Reshaping a two-helix minibinder against a truncated hemoglobin

The starting design was a 66-residue minibinder with two helices, modelled against a group 1 truncated hemoglobin from Shimazuella. Its first helix laid a long, mostly hydrophobic face among the target's helices, while the second rested against a helix and the loop that follows it.

Target sequence: MPTQTLFHELGGKETIALVVDNFYVKMLADEELKHFFDFTDMKKQKAHLTSFVSFAIGSQEAYKGKSMKDAHAHLQIKPVHFQKTAGHLIATLQELNVPQDKIDTIISKIAPLQDDIVTVKN

Starting design: SLAEKLAIAVAKLILYYITFVMRLYALIKSIDLDNPEDRKKLQDFQEDFEEEQEKAFKEVFEELSQ

Structure prediction before any mutation:
């Protein structure tokens, strides 16, 4: 089954929704992370995330570059929360038969985001 | 390849979105929703998310353009 072809070449919202759905199953099963969604309508959140990703990769709109450091200045999550979240995303891609060499490339590109996302420590 | 760049972009966008959700949870836990000044903090947080969204789109656009 060319799951990789469907995931990348079709680029469709349905493929993104499949990733999002399977990813949230893992997030909600994680006792360390599930409380982050206590205030969340999960149907709406999955739809929003799917639309957010679909818009970003299908958009032809110009964007304005702005600094993101101020967005993180007063709010913190722990490194373990980022690490577990990334782990569940990677596990989701593995279960959807994304080849390991592509997964390894993805890992190398997302690991530095921890510094961007968790750099504000008070 | 384009397929790899797309997969990387998807992964980055999901991670940015989820960490935003986690920060929103932390904010909600730290405020009193009956207090108007604290509800204003939620509005400010949404503006910060819009700025993060723009940066994420810039990174995705640059990644897909190479």
């Amino acid at each position: 089954m060319p799951t990789q072809t469907l995931f990348h070449e079709l680029g469709g919202k349905e493929t993104i929704a499949l990733v999002v759905d399977n990813f949230y199953v893992k997030m909600l099963a994680d006792e360390e992370l599930k409380h982050f969604f206590d205030f969340t309508d999960m149907k709406k959140q999955k739809a929003h995330l799917t639309s957010f990703v679909s818009f970003a990769i299908g958009s032809q709109e110009a964007y304005k570059g702005k600094s993101m450091k101020d967005a993180h200045a007063h709010l913190q999550i722990k490194p373990v929360h980022f690490q577990k979240t990334a782990g569940h995303l990677i596990a989701t891609l593995q279960e959807l038969n994304v080849p390991q060499d592509k997964i390894d490339t993805i890992i190398s590109k997302i690991a530095p985001l921890q510094d961007d996302i968790v750099t504000v420590k008070n | 390849s384009l397929a790899e760049k797309l997969a990387i972009a998807v992964a980055k966008l999901i991670l940015y979105y989820i960490t935003f959700v986690m920060r929103l949870y932390a904010l909600i836990k730290s405020i009193d929703l009956d207090n108007p000044e604290d509800r204003k903090k939620l509005q400010d947080f949404q503006e910060d998310f819009e700025e993060e969204q723009e940066k994420a789109f810039k990174e995705v656009f640059e990644e897909l353009s190479q």

All structures and binding effects here were computed, and none is an experimental measurement. Each trial made one or more swaps in the parent, the best design up to that point, and was compared with it.

Trial 1 made Y25E+F45L+F57Y, and predicted binding was reduced. In the parent, Tyr25 lay against the target's His35, Phe36 and Phe39, Phe45 against its Leu75, and Phe57 against its Phe52, Phe55, Ala56 and Tyr63. The variant could not be placed reliably. A charge among aromatic rings may have been costly, but the swaps were not tested separately.

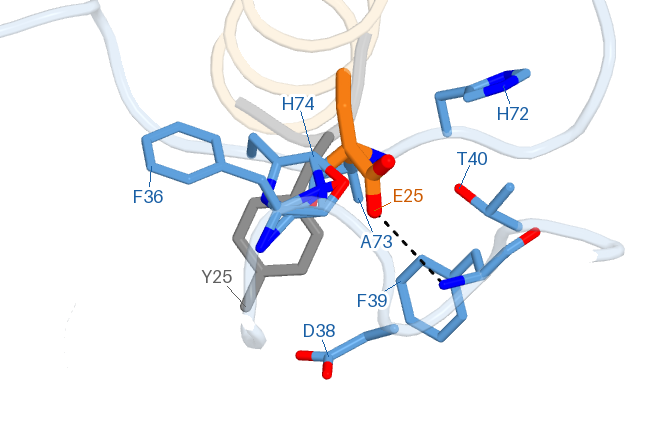
Y25E near the target's Phe36, Asp38 and Phe39, with the old side chain gray, the new one orange and target residues blue. Dashes in these pictures mark polar contacts in a single prediction; the text goes by what most predictions agree on, which may be fewer bonds.

With A7H+F45L+F61T in trial 2, the modelled interaction got much weaker. The binder's Ala7 had touched the target's Phe7, while Phe61 had no regular partner. No dependable structure emerged, so it was unclear whether the polar histidine, the repeated F45L or the threonine did the harm.

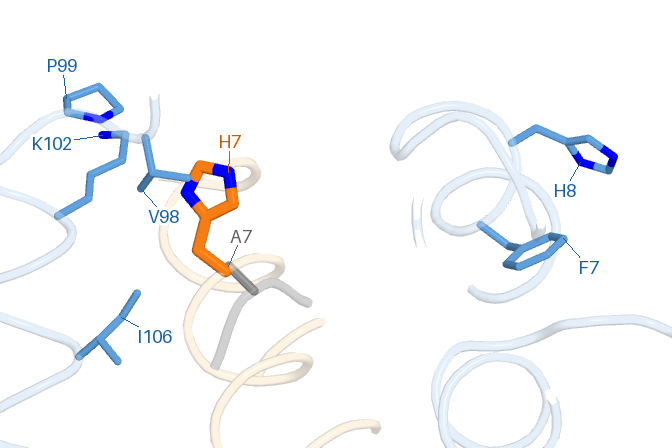
A7H beside the target's Phe7, Val98, Lys102 and Ile106.

Trial 3, A3R+E52D+E62Q, left predicted binding essentially unchanged. The binder's new Arg3 sat near a like charge, the target's Lys102, and Gln62 stayed off the interface. The shorter Asp52 kept its contact with the target's Met68 but lost glutamate's hydrogen bond to His72, which suggests that bond was dispensable.

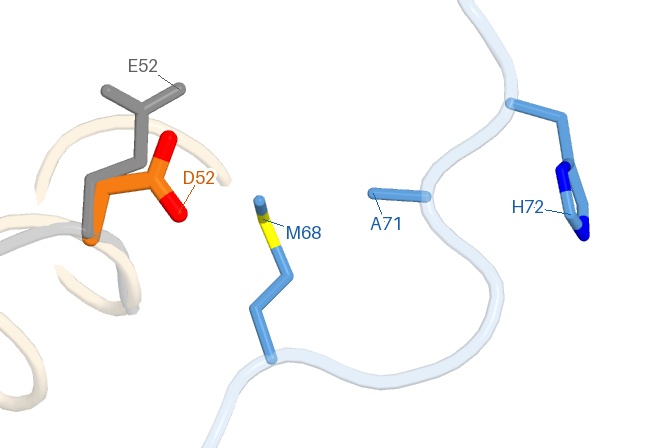
E52D with the target's Met68, Ala71 and His72.

In trial 4, K29R+Q53V+F57I weakened the modelled interaction. The parent's Lys29 had leaned on the target's Phe39, and Gln53 and Phe57 had both met its Phe52. Valine and isoleucine branch close to the backbone and might have suited the second helix poorly, but the pose was too uncertain to tell.

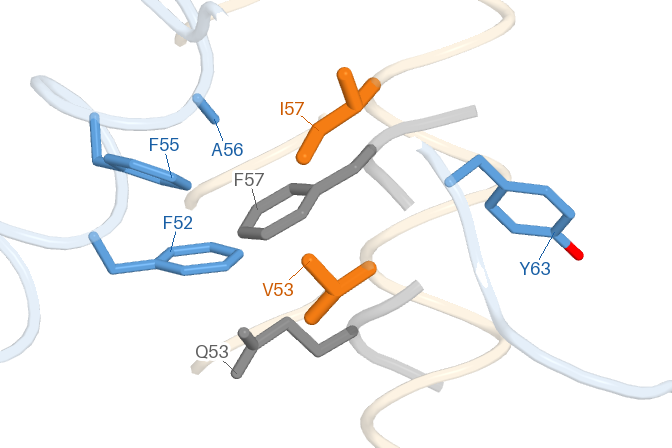
F57I and Q53V near the target's Phe52, Phe55, Ala56 and Tyr63.

Trial 5 combined I18T+K55R+F61Q, and predicted binding improved greatly. Like isoleucine, Thr18 nestled against the target's Phe23 and Tyr24, but it also hydrogen-bonded to Tyr24 and traded Thr85 for Phe37. Gln61, replacing an idle phenylalanine, bonded to the target's backbone at Ala56 and Ser59. Arg55 only grazed the target's Met68, where lysine had packed. Well-placed polar groups plausibly explained the gain, though no swap could take sole credit. This design became the parent.

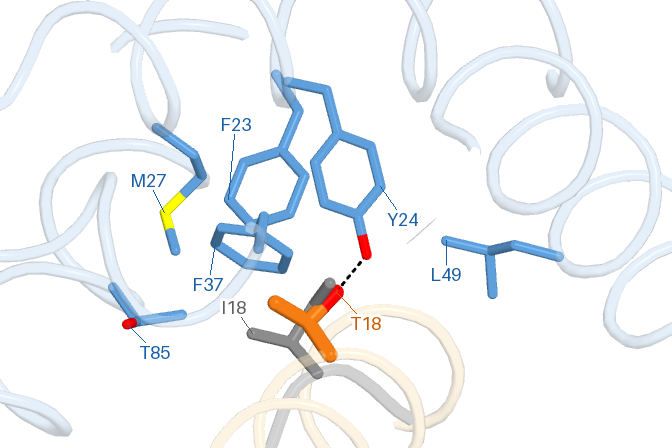
I18T among the target's Phe23, Tyr24, Phe37 and Thr85.

F57V, alone in trial 6, made little difference to predicted binding. Valine kept the target's Phe52 and Ala56 and exchanged Phe55 for Tyr63. The binder apparently did not need a large ring here. The parent was kept.

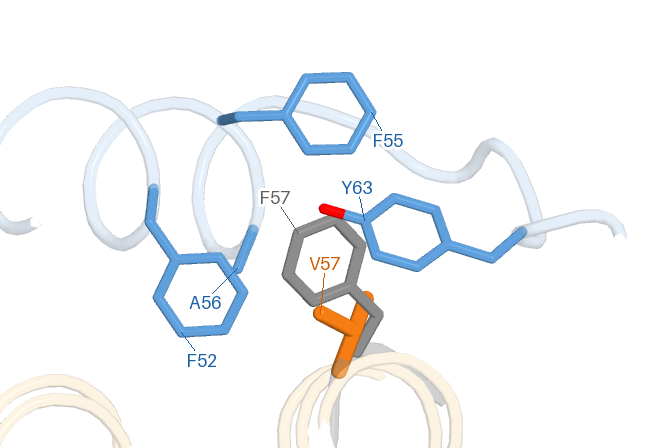
F57V facing the target's Phe52, Phe55, Ala56 and Tyr63.

Trial 7 tested Q53E, and the modelled interaction got weaker. Both side chains rested on the target's Phe52, so the contacts did not explain the loss. Their shapes are nearly identical, which points to the cost of a negative charge beside a nonpolar ring.

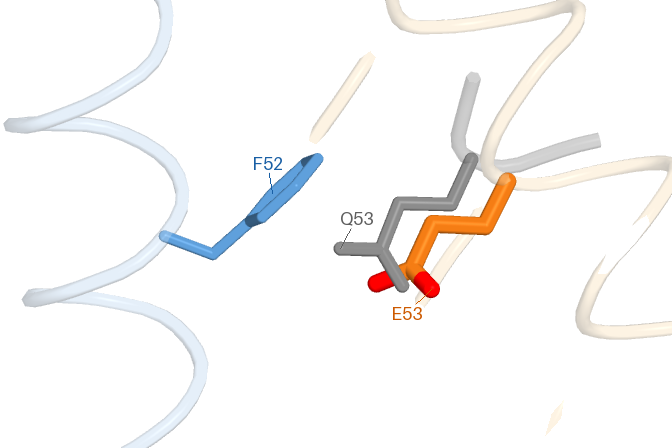
Q53E next to the target's Phe52.

V10L in trial 8 reduced predicted binding. Valine had touched the target's Val53, and leucine additionally reached its Ile16 and Val19. The extra contact did not account for the result; perhaps leucine's shape fitted the space awkwardly.

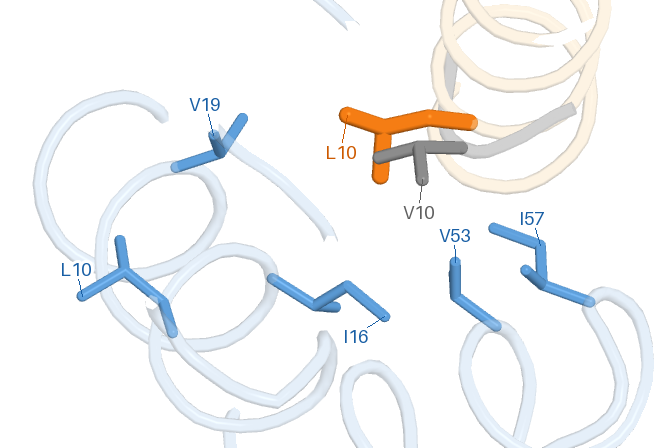
V10L with the target's Ile16, Val19 and Val53.

Trial 9 brought A7E+I14T+E54D, and predicted binding fell sharply. The parent's Ile14 had sat among the target's Val20, Phe23, Leu49 and Leu89, with Ala7 by the target's Phe7 and Glu54 by its Tyr63. The variant had no trustworthy pose. A smaller, polar residue in that oily pocket was one likely culprit, and the charge at position 7 another.

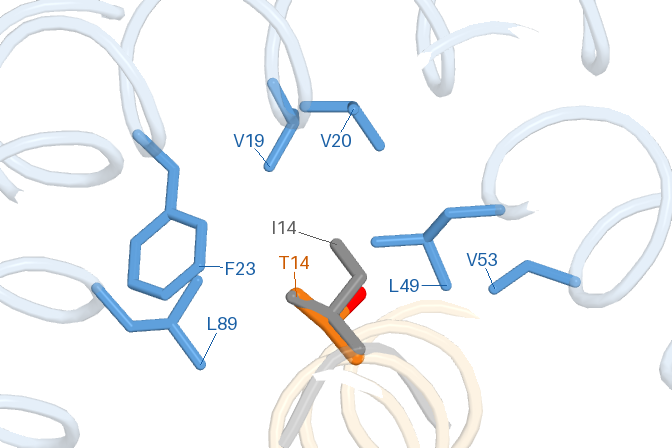
I14T surrounded by the target's Val20, Phe23, Leu49 and Leu89.

The swaps in trial 10 were A11G+M22V+Q61D, and the modelled interaction became far weaker. The binder's Met22 had reached the target's Phe36, Phe37 and His81, Gln61 had bonded to its backbone, and Ala11 had brushed its Leu89, Ile106 and Ile110. The complex was too uncertain to inspect. Glycine can loosen a helix, valine lacks methionine's reach, and aspartate cannot donate glutamine's hydrogen bonds, so any could have contributed.

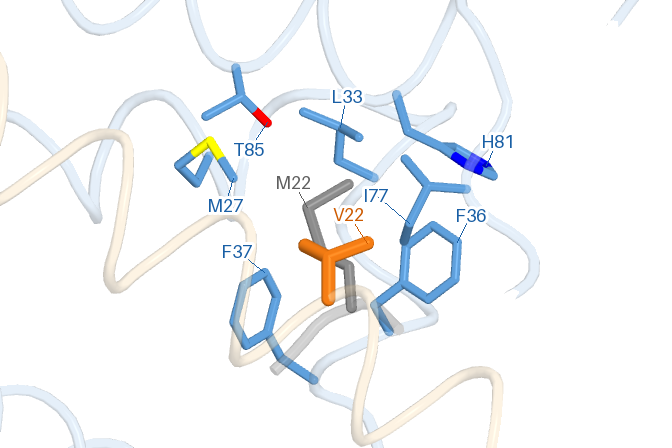
M22V near the target's Phe36, Phe37 and His81.

Trial 11, A7G+L13M+Q61R, lowered predicted binding. Gly7 lost the target's Phe7, and Met13 kept its Phe52 and Ala56 but gave up Val53. Arg61 still bonded to the target's backbone at Ser59, though no longer at Ala56. These small losses may have added up.

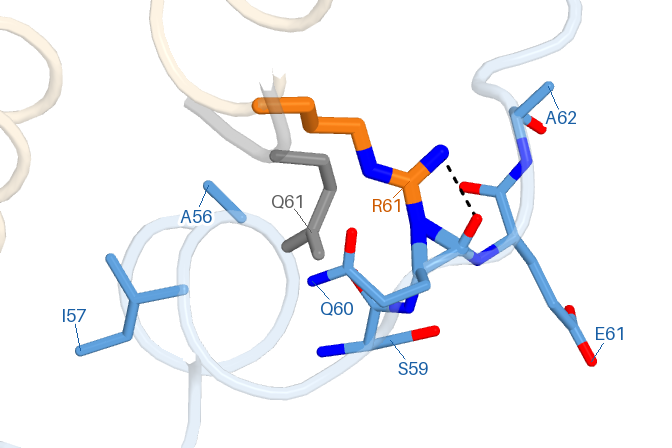
Q61R alongside the target's Ala56, Ser59 and Gln60.

With Y17N+R23A+A26N in trial 12, the modelled interaction got stronger. The binder's Tyr17 had spread across the target's Gln45, His48, Leu49 and Phe52; the compact asparagine kept Leu49 and hydrogen-bonded to Gln45. Asn26 bonded to the target's backbone at Gln76, where alanine had made no lasting contact, and Ala23 touched its Ile77 as arginine had. The new bonds may have outweighed the lost aromatic packing. All three swaps were carried forward.

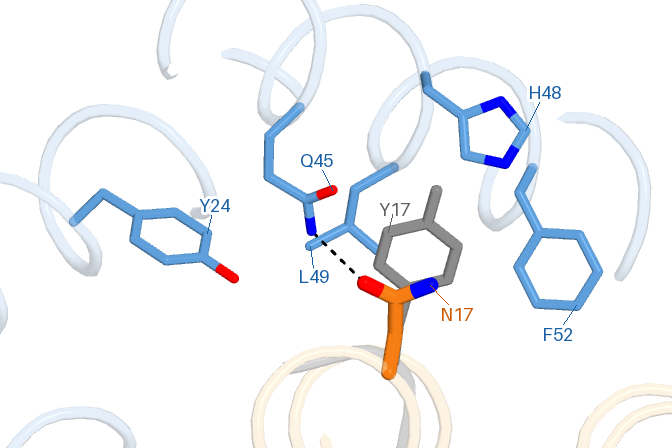
Y17N with the target's Gln45, His48, Leu49 and Phe52.

Trial 13 made E52T, and predicted binding stayed about level. The binder's Glu52 had no persistent partner in this parent, and threonine merely skimmed the target's Ala71 and His72. As in trial 3, the position seemed to matter little, and the swap was dropped.

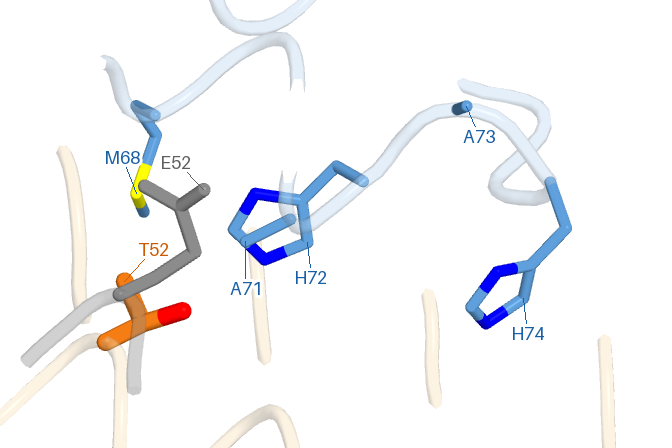
E52T near the target's Ala71 and His72.

In trial 14, A7L+V10I+K58R improved predicted binding. Ala7 had by now only slight contact with the target's Ile106, whereas leucine settled against both Ile106 and Val98. Ile10 kept valine's partners, the target's Val53 and Ile57, and Arg58 stayed on its Tyr63. Filling a nonpolar gap at position 7 was a plausible, unisolated cause, consistent with the poor showing of designs carrying histidine, glutamate or glycine there. This became the parent.

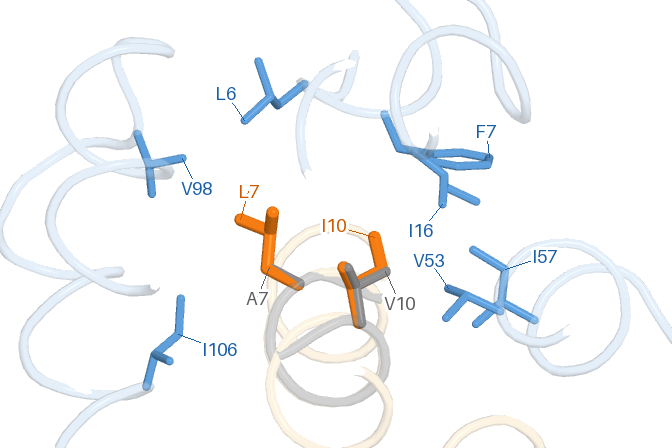
V10I and A7L among the target's Val53, Ile57, Val98 and Ile106.

Trial 15 tested F57A, and the modelled interaction strengthened. Alanine gave up the target's Phe55 and Ala56 but kept Phe52 and Tyr63. Nearby, the binder's Glu51 met the target's Ser67, and Glu54 bonded to that residue's backbone. Alanine favors helices, and its small size may have let the second helix settle against the loop; the larger valine had made no difference in an earlier parent. The swap was kept.

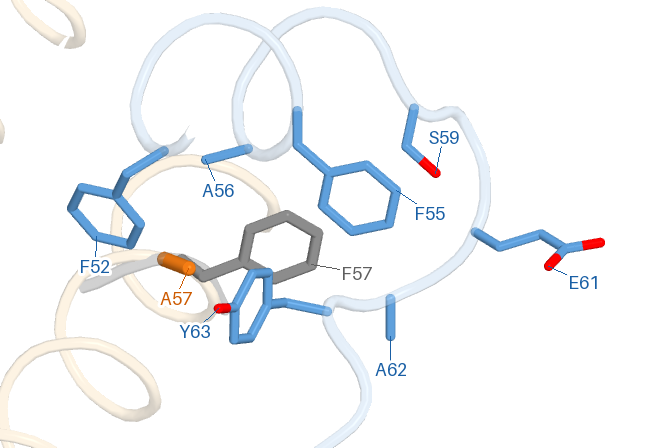
F57A beside the target's Phe52, Phe55, Ala56 and Tyr63.

A11K+L13T+I14Y, in trial 16, greatly reduced predicted binding. All three binder positions had faced nonpolar target residues: Ala11 near Leu89, Ile106 and Ile110, Leu13 on Phe52 and Val53, and Ile14 in its pocket by Phe23. No convincing arrangement was found. Charge, polarity and bulk probably clashed with this surface, and position 14 may be sensitive to both size and polarity.

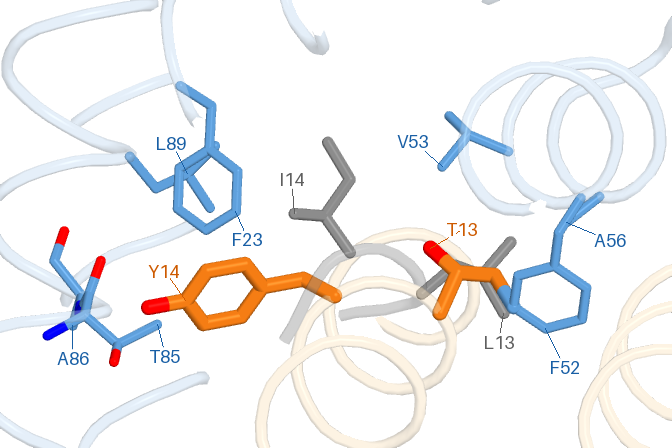
I14Y and L13T near the target's Phe23, Phe52, Val53 and Leu89.

Trial 17 made L2F+A9F+L13I, and the modelled interaction weakened severely. Neither new phenylalanine found a stable partner, and Ile13 touched the target's Phe52 and Val53 just as leucine had. The binder's Phe20 lost the target's Ala73, and Glu54 lost its Tyr63 and Gly65. That hinted at a shifted pose, but the contacts did not explain so large a drop.

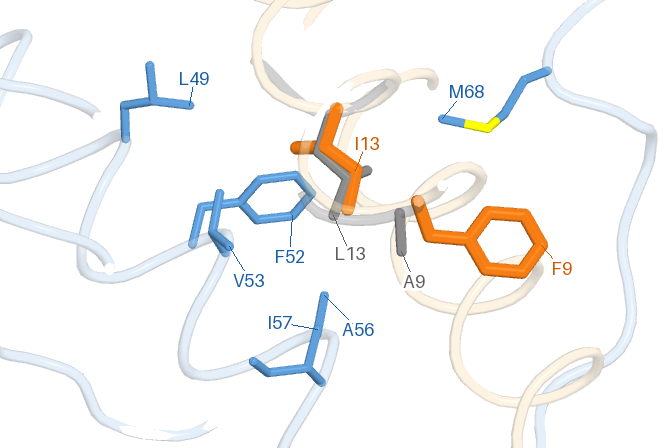
L13I and A9F with the target's Phe52, Val53 and Ile57.

Trial 18 combined Y16F+M22F+E59R, and predicted binding was much reduced. The binder's Tyr16 had lain against the target's His72, Leu113 and Ile117, but phenylalanine held none of them. Arg59 lost glutamate's glancing contact with His72. Phe22 kept methionine's partners and added the target's Met27, Leu33 and Ile77, while the binder's Ile14, Thr18 and Thr19 each shed contact. The rigid ring may have displaced the helix, or the missing tyrosine hydroxyl may have mattered.

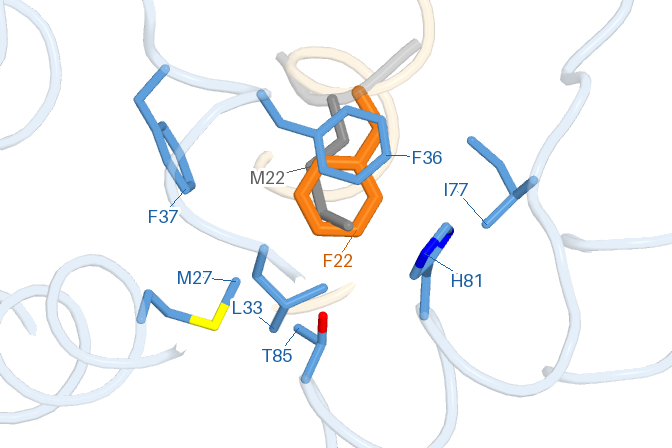
M22F among the target's Met27, Leu33, Phe36, Phe37, Ile77 and His81.

The best design overall came from trial 15 and carried A7L+V10I+Y17N+I18T+R23A+A26N+K55R+F57A+K58R+F61Q. Its interface was modelled with confidence, and its predicted binding was far stronger than the starting design's.

Final design: SLAEKLLIAIAKLILYNTTFVMALYNLIKSIDLDNPEDRKKLQDFQEDFEEEQERAAREVQEELSQ

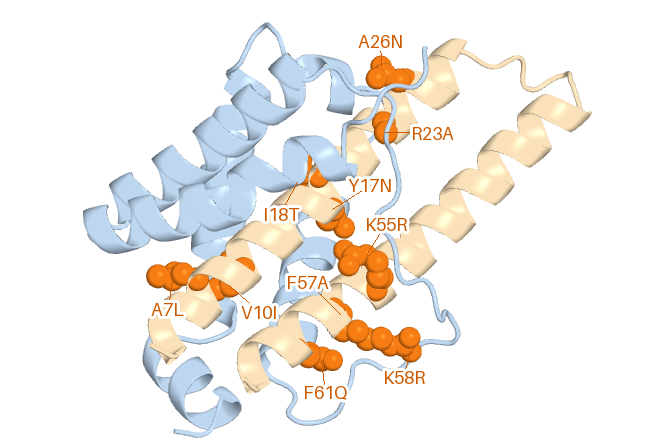
The whole final complex, with the target pale blue, the binder pale orange and side chains that differ from the start as orange spheres.

For this target, the predictions favored a first helix with closely fitted aliphatic side chains: Leu7 against the target's Val98 and Ile106, Ile10 and Leu13 around its Val53, and Ile14 in the pocket by its Phe23. Further along, the binder's flexible Met22 and aromatic Tyr25 covered the target's Phe36, and Tyr16 met its His72, Leu113 and Ile117. They also favored neutral polar residues with a partner in reach: Asn17 for the target's Gln45, Thr18 for its Tyr24, and Asn26 and Gln61 for its loop backbone. On the second helix, they preferred a small Ala57 and an uncharged Gln53 beside the target's Phe52, while position 52 of the binder was tolerant.

The predictions disfavored leucine at binder position 10, glutamate at 53 and, more tentatively because these swaps came in groups, charge or glycine at 7 and 11 and replacements of Leu13, Ile14, Tyr16 or Met22. Touching more of the target was not enough, and shape and polarity appeared to count for more.